The target is acyl carrier protein from Enterobacteriaceae, a small, acidic protein of the kind that carries growing acyl chains between enzymes. Its binding site spans helices and adjoining loops, with aliphatic and aromatic side chains set among carboxylates.

Target sequence: MRKIEQNVVGTVNNIIAQALCCDIEQVTKDKDMYYDLLADSLAMIDIFVALEQTYSIAYTEEDITKIERVEDIYHFVNVHI

Starting 93-residue minibinder: GDDDDDEDEEERRRRRYRYLALAVIIDVNQADRFLRRNPDDDDAVPELLERVERVVERWIRRLRGDPLVELAIAFLIRRVERIIEEFLERRRQ

Predicted complex (target, then binder):
């Protein structure tokens, strides 16, 4: 569990940075996906598609609409692994 | 067989529909959240419209004119217009 959590953070941050075309250093747990990192709907969907492919997990529209901060994505992945 | 192509095409169409429906839901939710966080900002509606224009432009460019994209844009615009109307009504009260 603990090692998976550390691997989760690194992997999720890479997925986020690639989807948003931003520096990975900007991706920290407290950042708001929309207001701080300037995500839009297509980027959010791309992130969740990448998470689905990486972790073999499913998601719903509610899972995406509940996301506000980067750490919300960590939590989503951690509870579905 | 010919059935294989039809099944693959229908599955691709369903996936595209889910993708676009989800994008509309997310953007409507973000439009509503934006206005709720800026209840007294005279520039909130113009700023929201600029954001919606950029989103639509990105959809058109990325999704290459798929007929479902035009339908999704129409739904998004209609839902955003309703959100703006409700916001403006609240400010007048």
């Amino acid at each position: 569990m603990r090692k998976i959590e550390q691997n989760v953070v690194g992997t999720v941050n890479n997925i986020i940075a690639q989807a948003l075309c931003c520096d990975i250093e900007q991706v920290t747990k407290d950042k708001d996906m929309y207001y701080d990192l300037l995500a839009d709907s297509l980027a959010m969907i791309d992130i969740f598609v990448a998470l689905e492919q990486t972790y073999s997990i499913a998601y719903t529209e509610e899972d995406i609409t509940k996301i506000e901060r980067v750490e919300d994505i960590y939590h989503f992945v951690n509870v579905h692994i | 067989g010919d059935d294989d192509d039809d099944e693959d095409e229908e599955e691709r169409r369903r996936r595209r529909y889910r993708y676009l429906a989800l994008a509309v839901i997310i953007d409507v939710n973000q439009a509503d959240r934006f206005l709720r966080r800026n209840p007294d900002d005279d520039d909130a509606v113009p700023e929201l419209l600029e954001r919606v224009e950029r989103v639509v432009e990105r959809w058109i460019r990325r999704l290459r004119g798929d007929p479902l994209v035009e339908l999704a844009i129409a739904f998004l615009i209609r839902r955003v217009e309703r959100i703006i109307e409700e916001f403006l009504e609240r400010r007048r009260q």

The binder's first helix lies across target Ser41, Leu42, Ile45 and Ile64 and reaches Tyr34 and Tyr35, while its second helix meets target Asp40, Leu42 and Asp46. All structures and binding effects here are computed, not measured. Each mutant is built on the running best, initially the starting design, and its mutations are kept only if predicted binding improves.

The first mutant, N29D, changes a first-helix asparagine that grazes target Thr65. It is predicted to preserve affinity. The aspartate packs against Thr65 while binder Arg33 loses its packing on target Glu68, apparently an even exchange.

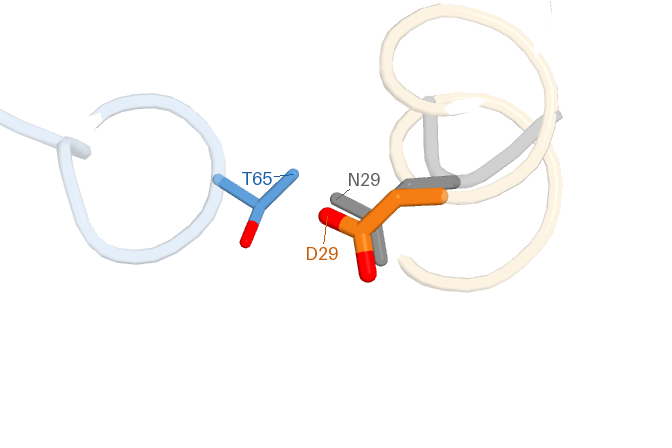
N29D beside target Thr65, with the old side chain gray, the new one orange and the target residue blue. The close-ups each come from a single predicted structure, whose polar contacts are dashed; the text follows the consensus of the predictions, so the two can differ.

In the starting binder, Ile26 rests on target Tyr34, Ser41, Ile45 and Ile64, and Arg33 forms a salt bridge with target Glu68. If I26E/R33Q is introduced, binding is expected to weaken greatly. No reliable pose emerges. Placing a carboxylate against hydrophobic side chains and removing an ion pair could both be costly.

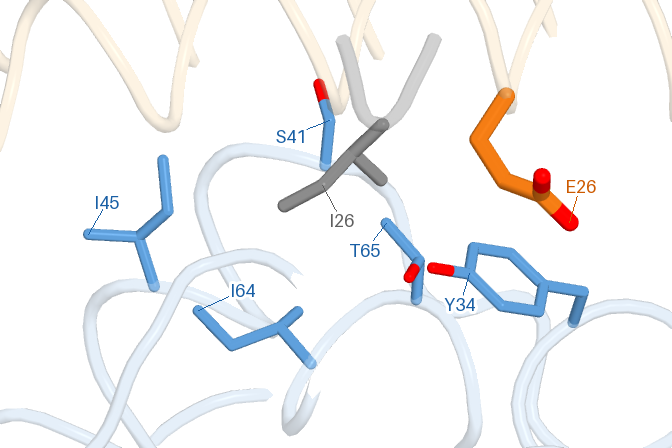
I26E among target Tyr34, Ser41, Ile45, Ile64 and Thr65.

Binder Asp27 hydrogen-bonds to target Ser41, and binder Arg37 lies against target Tyr35. When D27N/R37L is introduced, predicted binding declines. The complex cannot be modelled with confidence, so no contacts show which mutation is responsible.

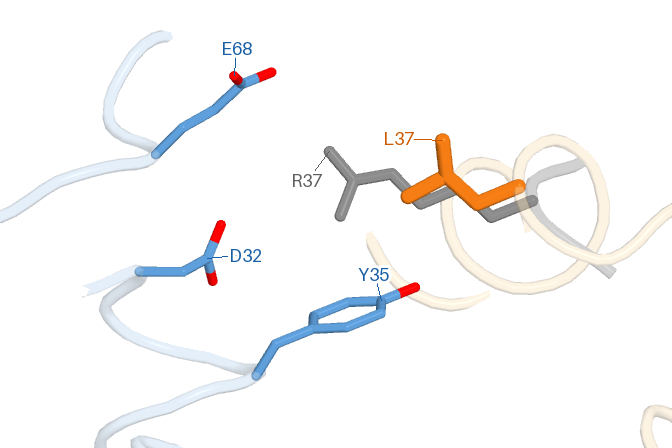
R37L with target Asp32, Tyr35 and Glu68.

Q30Y/R37N alters two first-helix residues that contact target Tyr34 and Tyr35, respectively. The pair is predicted to leave affinity about the same. Binder Tyr30 reaches both rings, perhaps compensating for Asn37, which only brushes target Tyr35.

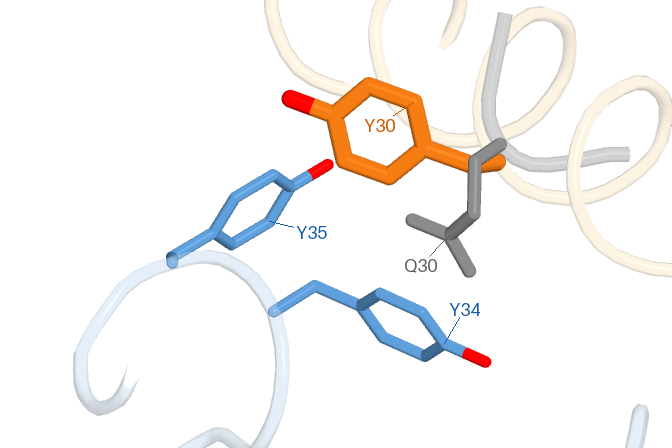
Q30Y beside target Tyr34 and Tyr35.

Val69, in the binder's third helix, has no persistent contact with the target. If V69L is introduced, binding is expected to improve, and this mutant becomes the running best. The leucine also stays off the target, but binder Arg18 now packs against target Tyr59 and hydrogen-bonds to its backbone. The effect is presumably indirect, perhaps through altered packing between the binder's helices.

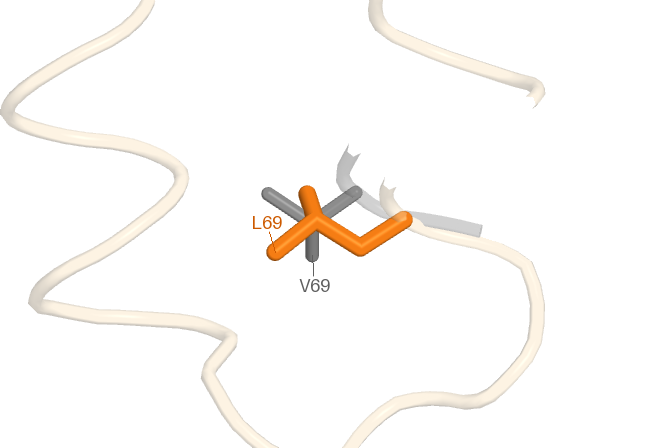
V69L, with no target residue near enough to draw.

I26M/R37F replaces the isoleucine now seated on target Ser41, Ile45 and Ile64 and the arginine on target Tyr35. With both mutations, computed binding declines sharply. Binder Met26 keeps those partners and adds target Met44, while Phe37 makes no lasting contact. Flexible methionine may fit less well than branched isoleucine despite touching more, although the loss at position 37 may also contribute.

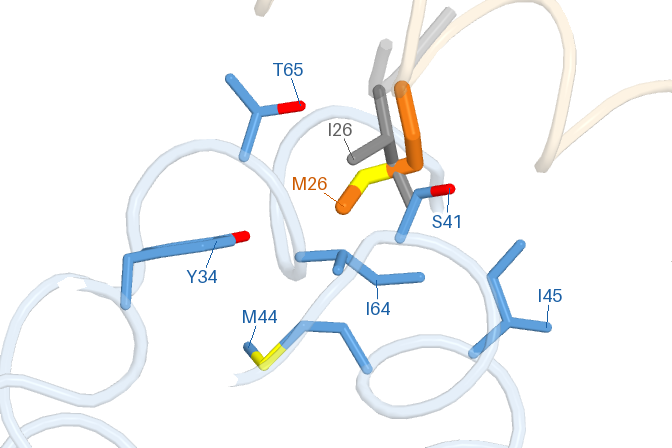
I26M among target Tyr34, Ser41, Met44, Ile45, Ile64 and Thr65.

D27N/W59Y changes the aspartate bonded to target Ser41 and a second-helix tryptophan lying on target Leu42. It is predicted to preserve affinity. Binder Asn27 merely packs against Ser41, but the new tyrosine hydrogen-bonds to that serine and still covers Leu42. Elsewhere, bonds form to the backbone of target Ala39 and Thr65 as binder Tyr19 releases target Leu42 and Asp46, so gains and losses plausibly cancel.

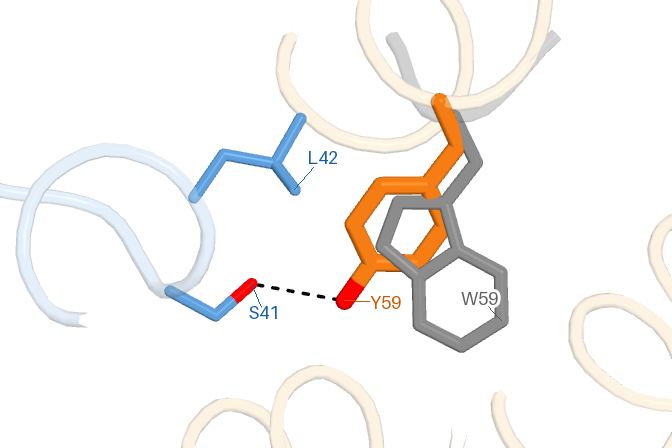
W59Y with target Ser41 and Leu42.

In the running best, first-helix Tyr19 covers target Leu42 and Ile45 and hydrogen-bonds to Asp46 and the Leu42 backbone. If Y19R is introduced, binding is expected to weaken. The arginine keeps Ile45 and forms a salt bridge with Asp46 but loses Leu42. An ion pair seems a poor substitute for the ring's fit here, even on an acidic target.

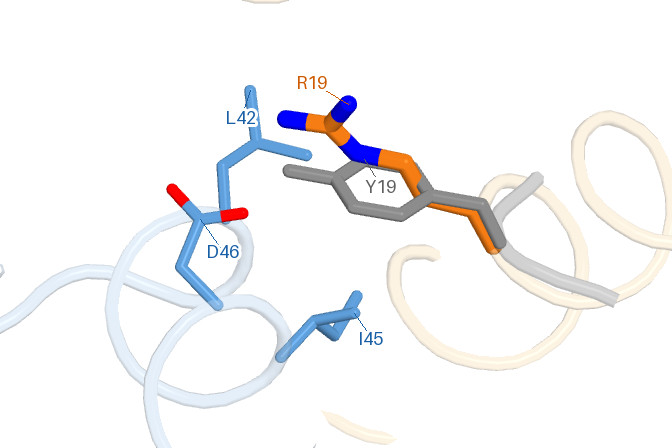
Y19R beside target Leu42, Ile45 and Asp46.

When R37L alone replaces the arginine resting on target Tyr35, modelled binding holds steady. Leucine maintains the contact, and binder Arg33 joins it on the ring. Nonpolar packing appears sufficient at position 37 in this background.

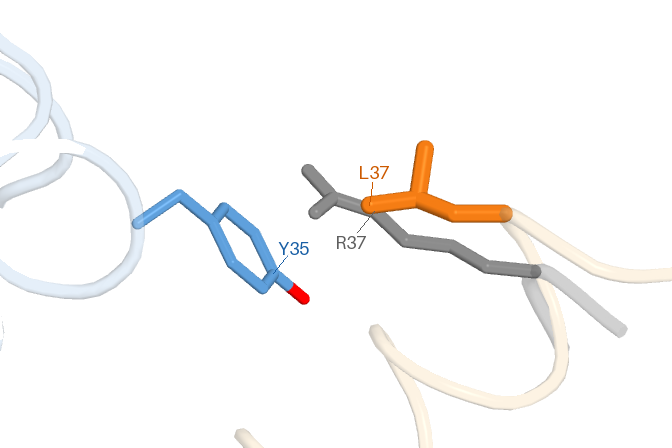
R37L next to target Tyr35.

D27P exchanges the binder's hydrogen-bond partner for target Ser41. Compared with the running best, it is predicted to reduce affinity severely. No dependable pose is found. Proline has neither a polar side chain nor a backbone amide hydrogen, so it probably both forfeits the bond and distorts the first helix.

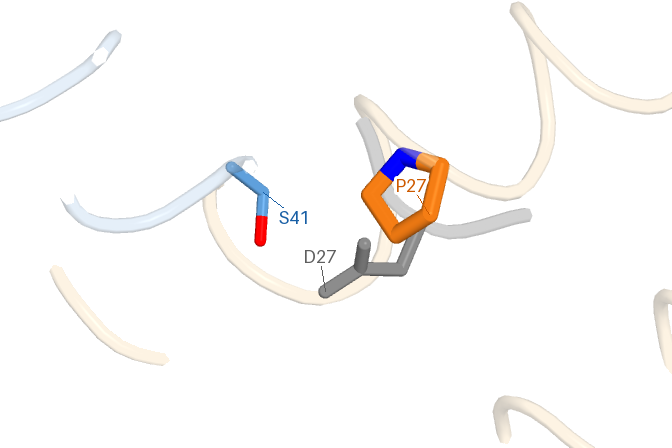
D27P next to target Ser41.

Binder Gln30 contacts target Tyr34, and second-helix Arg58 forms a salt bridge with target Asp40. If Q30N/R58M is introduced, binding is expected to weaken. The asparagine still meets Tyr34, whereas the methionine only skims target Asp40 and Leu42. The missing ion pair is a likely cause, though the two mutations are not tested separately.

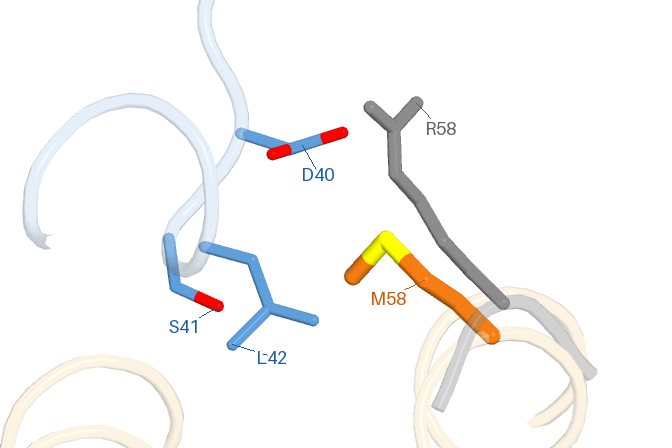
R58M with target Asp40, Ser41 and Leu42.

D27T/I77F changes the aspartate bonded to target Ser41 and a third-helix isoleucine with no stable target contact. When both are introduced, predicted binding improves greatly, and they join V69L in the running best. Binder Thr27 retains the Ser41 bond, and Phe77 remains off the interface. Binder Asn29 and Gln30 gain bonds to the backbone of target Thr65 and Ala39, respectively, while binder Arg18 and Tyr19 lose theirs to target Tyr59 and Asp46. A neutral hydroxyl may suit this acidic surface better than a carboxylate, and phenylalanine may adjust the binder's core, but neither can be credited alone.

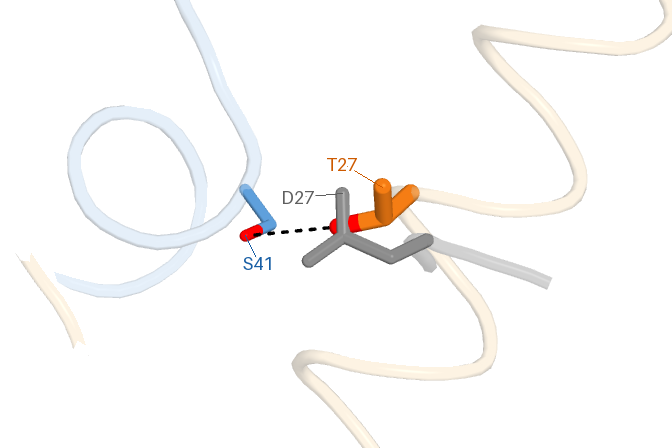
D27T next to target Ser41.

R37N/R62Q replaces two binder arginines: Arg37 now pairs with target Asp32 and lies on Tyr35, while second-helix Arg62 pairs with target Asp46 and lies on Leu42. The mutant is predicted to reduce affinity. The asparagine has no steady partner, the glutamine scarcely reaches Leu42, and binder Arg33 loses its salt bridge to target Glu68. Poorer charge complementarity is a reasonable explanation.

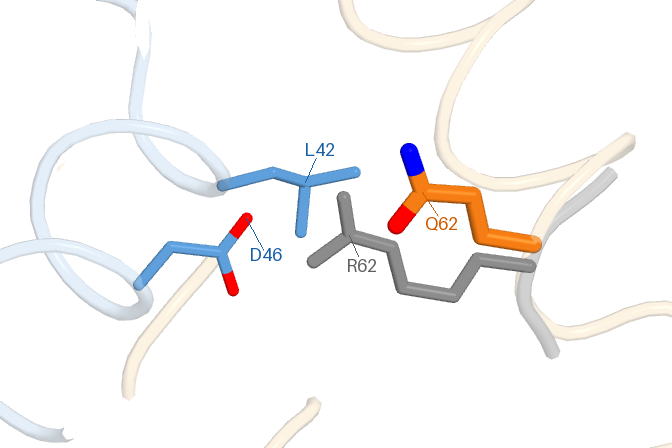
R62Q beside target Leu42 and Asp46.

Binder Ile26 sits on target Ser41, Met44, Ile45 and Ile64, while Asn38, in the loop after the first helix, grazes target Tyr35. If I26P/N38D is introduced, binding is expected to weaken drastically. The pose becomes uncertain. Proline probably disrupts both the helix and its hydrophobic contact, and the added negative charge may compound the damage.

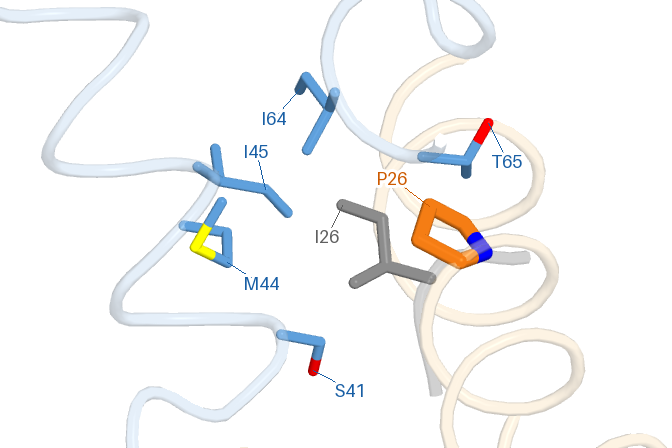
I26P, laid onto the earlier design's pose, with target Ser41, Met44, Ile45, Ile64 and Thr65.

Phe34, on the binder's first helix, touches target Tyr34 and Tyr35. When F34L is introduced, computed binding holds steady. Leucine keeps only target Tyr34, and binder Arg37 gains a salt bridge to target Glu68, which may offset the reduced packing.

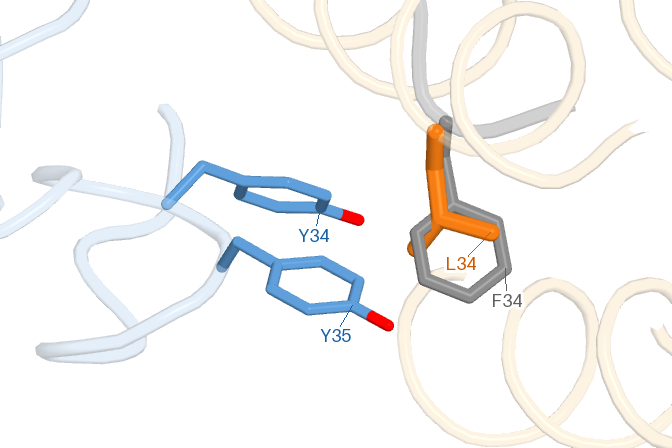
F34L beside target Tyr34 and Tyr35.

Q30N/R58W alters the glutamine that contacts target Tyr34, Asp40 and the Ala39 backbone, together with the arginine that pairs with Asp40 and leans on Leu42. It is predicted to reduce affinity greatly. No trustworthy pose results, but a shorter amide might miss the backbone, and bulky, neutral tryptophan cannot replace the salt bridge.

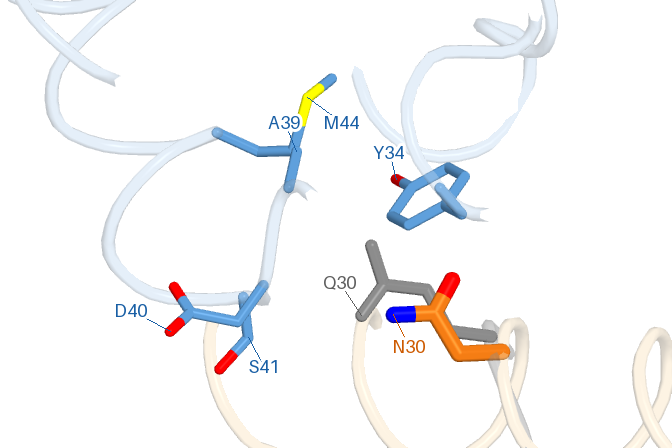
Q30N among target Tyr34, Ala39, Asp40, Ser41 and Met44.

Binder Tyr19 covers target Leu42 and Ile45, and second-helix Arg51 packs against target Tyr34 and bonds to its backbone. If Y19Q/R51I is introduced, binding is expected to weaken sharply. The glutamine keeps only Ile45, the isoleucine makes no sustained contact, and the bonds to target Ala39 and Thr65 disappear. Losing support at two separate points may shift the whole binder.

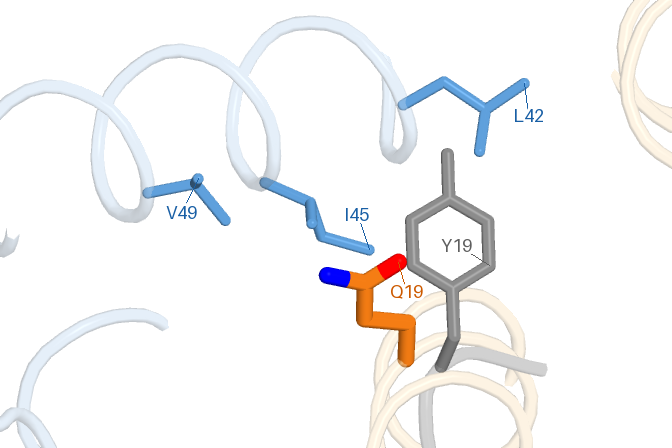
Y19Q with target Leu42, Ile45 and Val49.

Binder Asn29 bonds to the backbone of target Thr65, and binder Arg37 engages target Asp32 and Tyr35. When N29T/R37N is introduced, predicted binding declines steeply. The threonine hardly meets Thr65, the new asparagine hydrogen-bonds to Tyr35 but leaves Asp32, and binder Gln30 loses its bond to target Ala39. Both positions tolerated change earlier, so they may matter more once the backbone bond and salt bridge have formed.

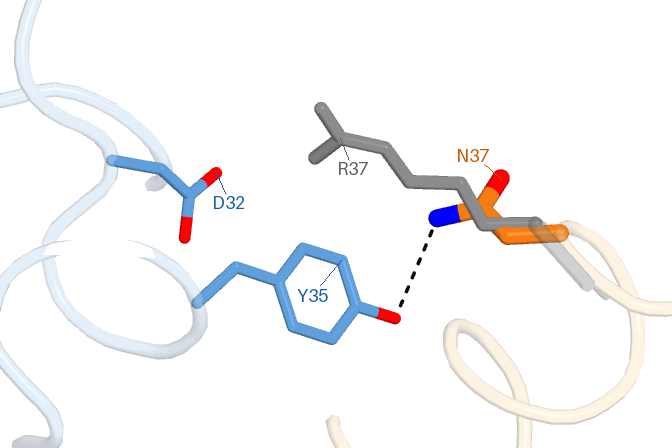
R37N beside target Asp32 and Tyr35.

D43N/W59M changes two second-helix residues, an aspartate with no regular target contact and the tryptophan that now bonds to target Ser41 and covers Leu42. It is predicted to enhance affinity and becomes the running best. Binder Asn43 stays off the target, and Met59 keeps Leu42 but not the hydrogen bond. The backbone of binder Ala23 now bonds to target Ser41, and binder Val55 reaches Leu42. The slimmer methionine may allow closer seating, and removing a negative charge may lessen repulsion, but their shares are unresolved.

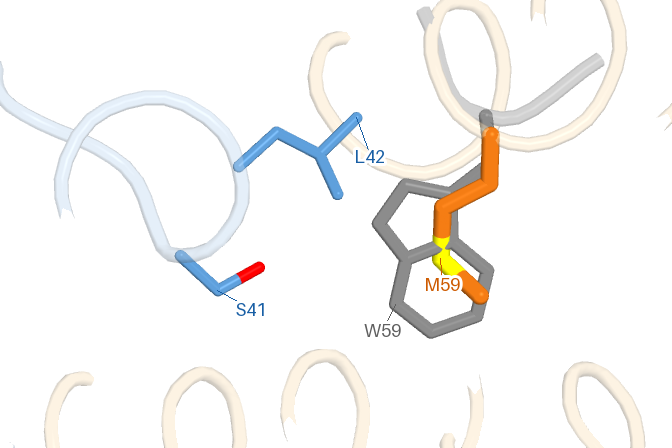
W59M with target Ser41 and Leu42.

The best design overall carries D27T/D43N/W59M/V69L/I77F and is predicted to bind far better than the start, with a confidently modelled interface.

Final sequence: GDDDDDEDEEERRRRRYRYLALAVIITVNQADRFLRRNPDDDNAVPELLERVERVVERMIRRLRGDPLLELAIAFLFRRVERIIEEFLERRRQ

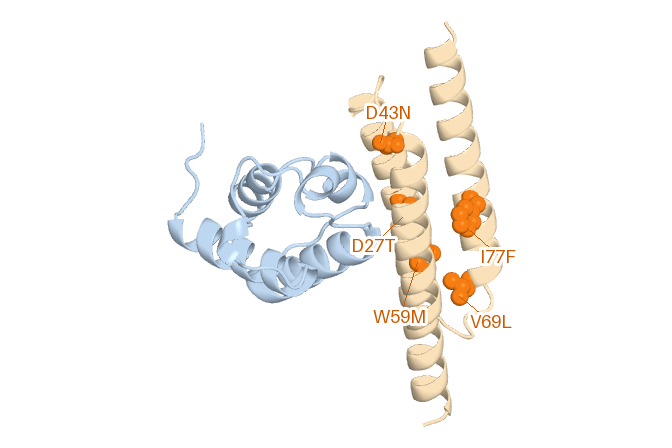
The final complex, with the target pale blue, the binder pale orange and side chains that differ from the start as orange spheres.

For this target, the predictions favor a hydrophobic center bordered by hydrogen bonds and positive charge. At the center, binder Ile26 meets target Ile45 and Ile64, binder Tyr19 covers target Leu42 and Ile45, and a nonpolar side chain such as methionine at position 59 adds to the packing on Leu42. Nearby, they favor neutral polar groups: binder Thr27 for target Ser41, a full-length glutamine at position 30 for the target backbone around Ala39, and binder Asn29 against target Thr65. At the border, binder Arg37, Arg58 and Arg62 pair with target Asp32, Asp40 and Asp46, while binder Arg33 and Arg51 bond to the target backbone. Larger hydrophobic residues at binder positions 69 and 77 accompany predicted gains without steady target contact, and positions 34 and 37 each tolerate leucine.

The predictions disfavor proline in the first helix, a carboxylate at position 26, loss of the ring at position 19, and removal of the second-helix arginines. Many of these preferences are inferred from paired mutations, so they describe the interface as a whole more securely than any single residue.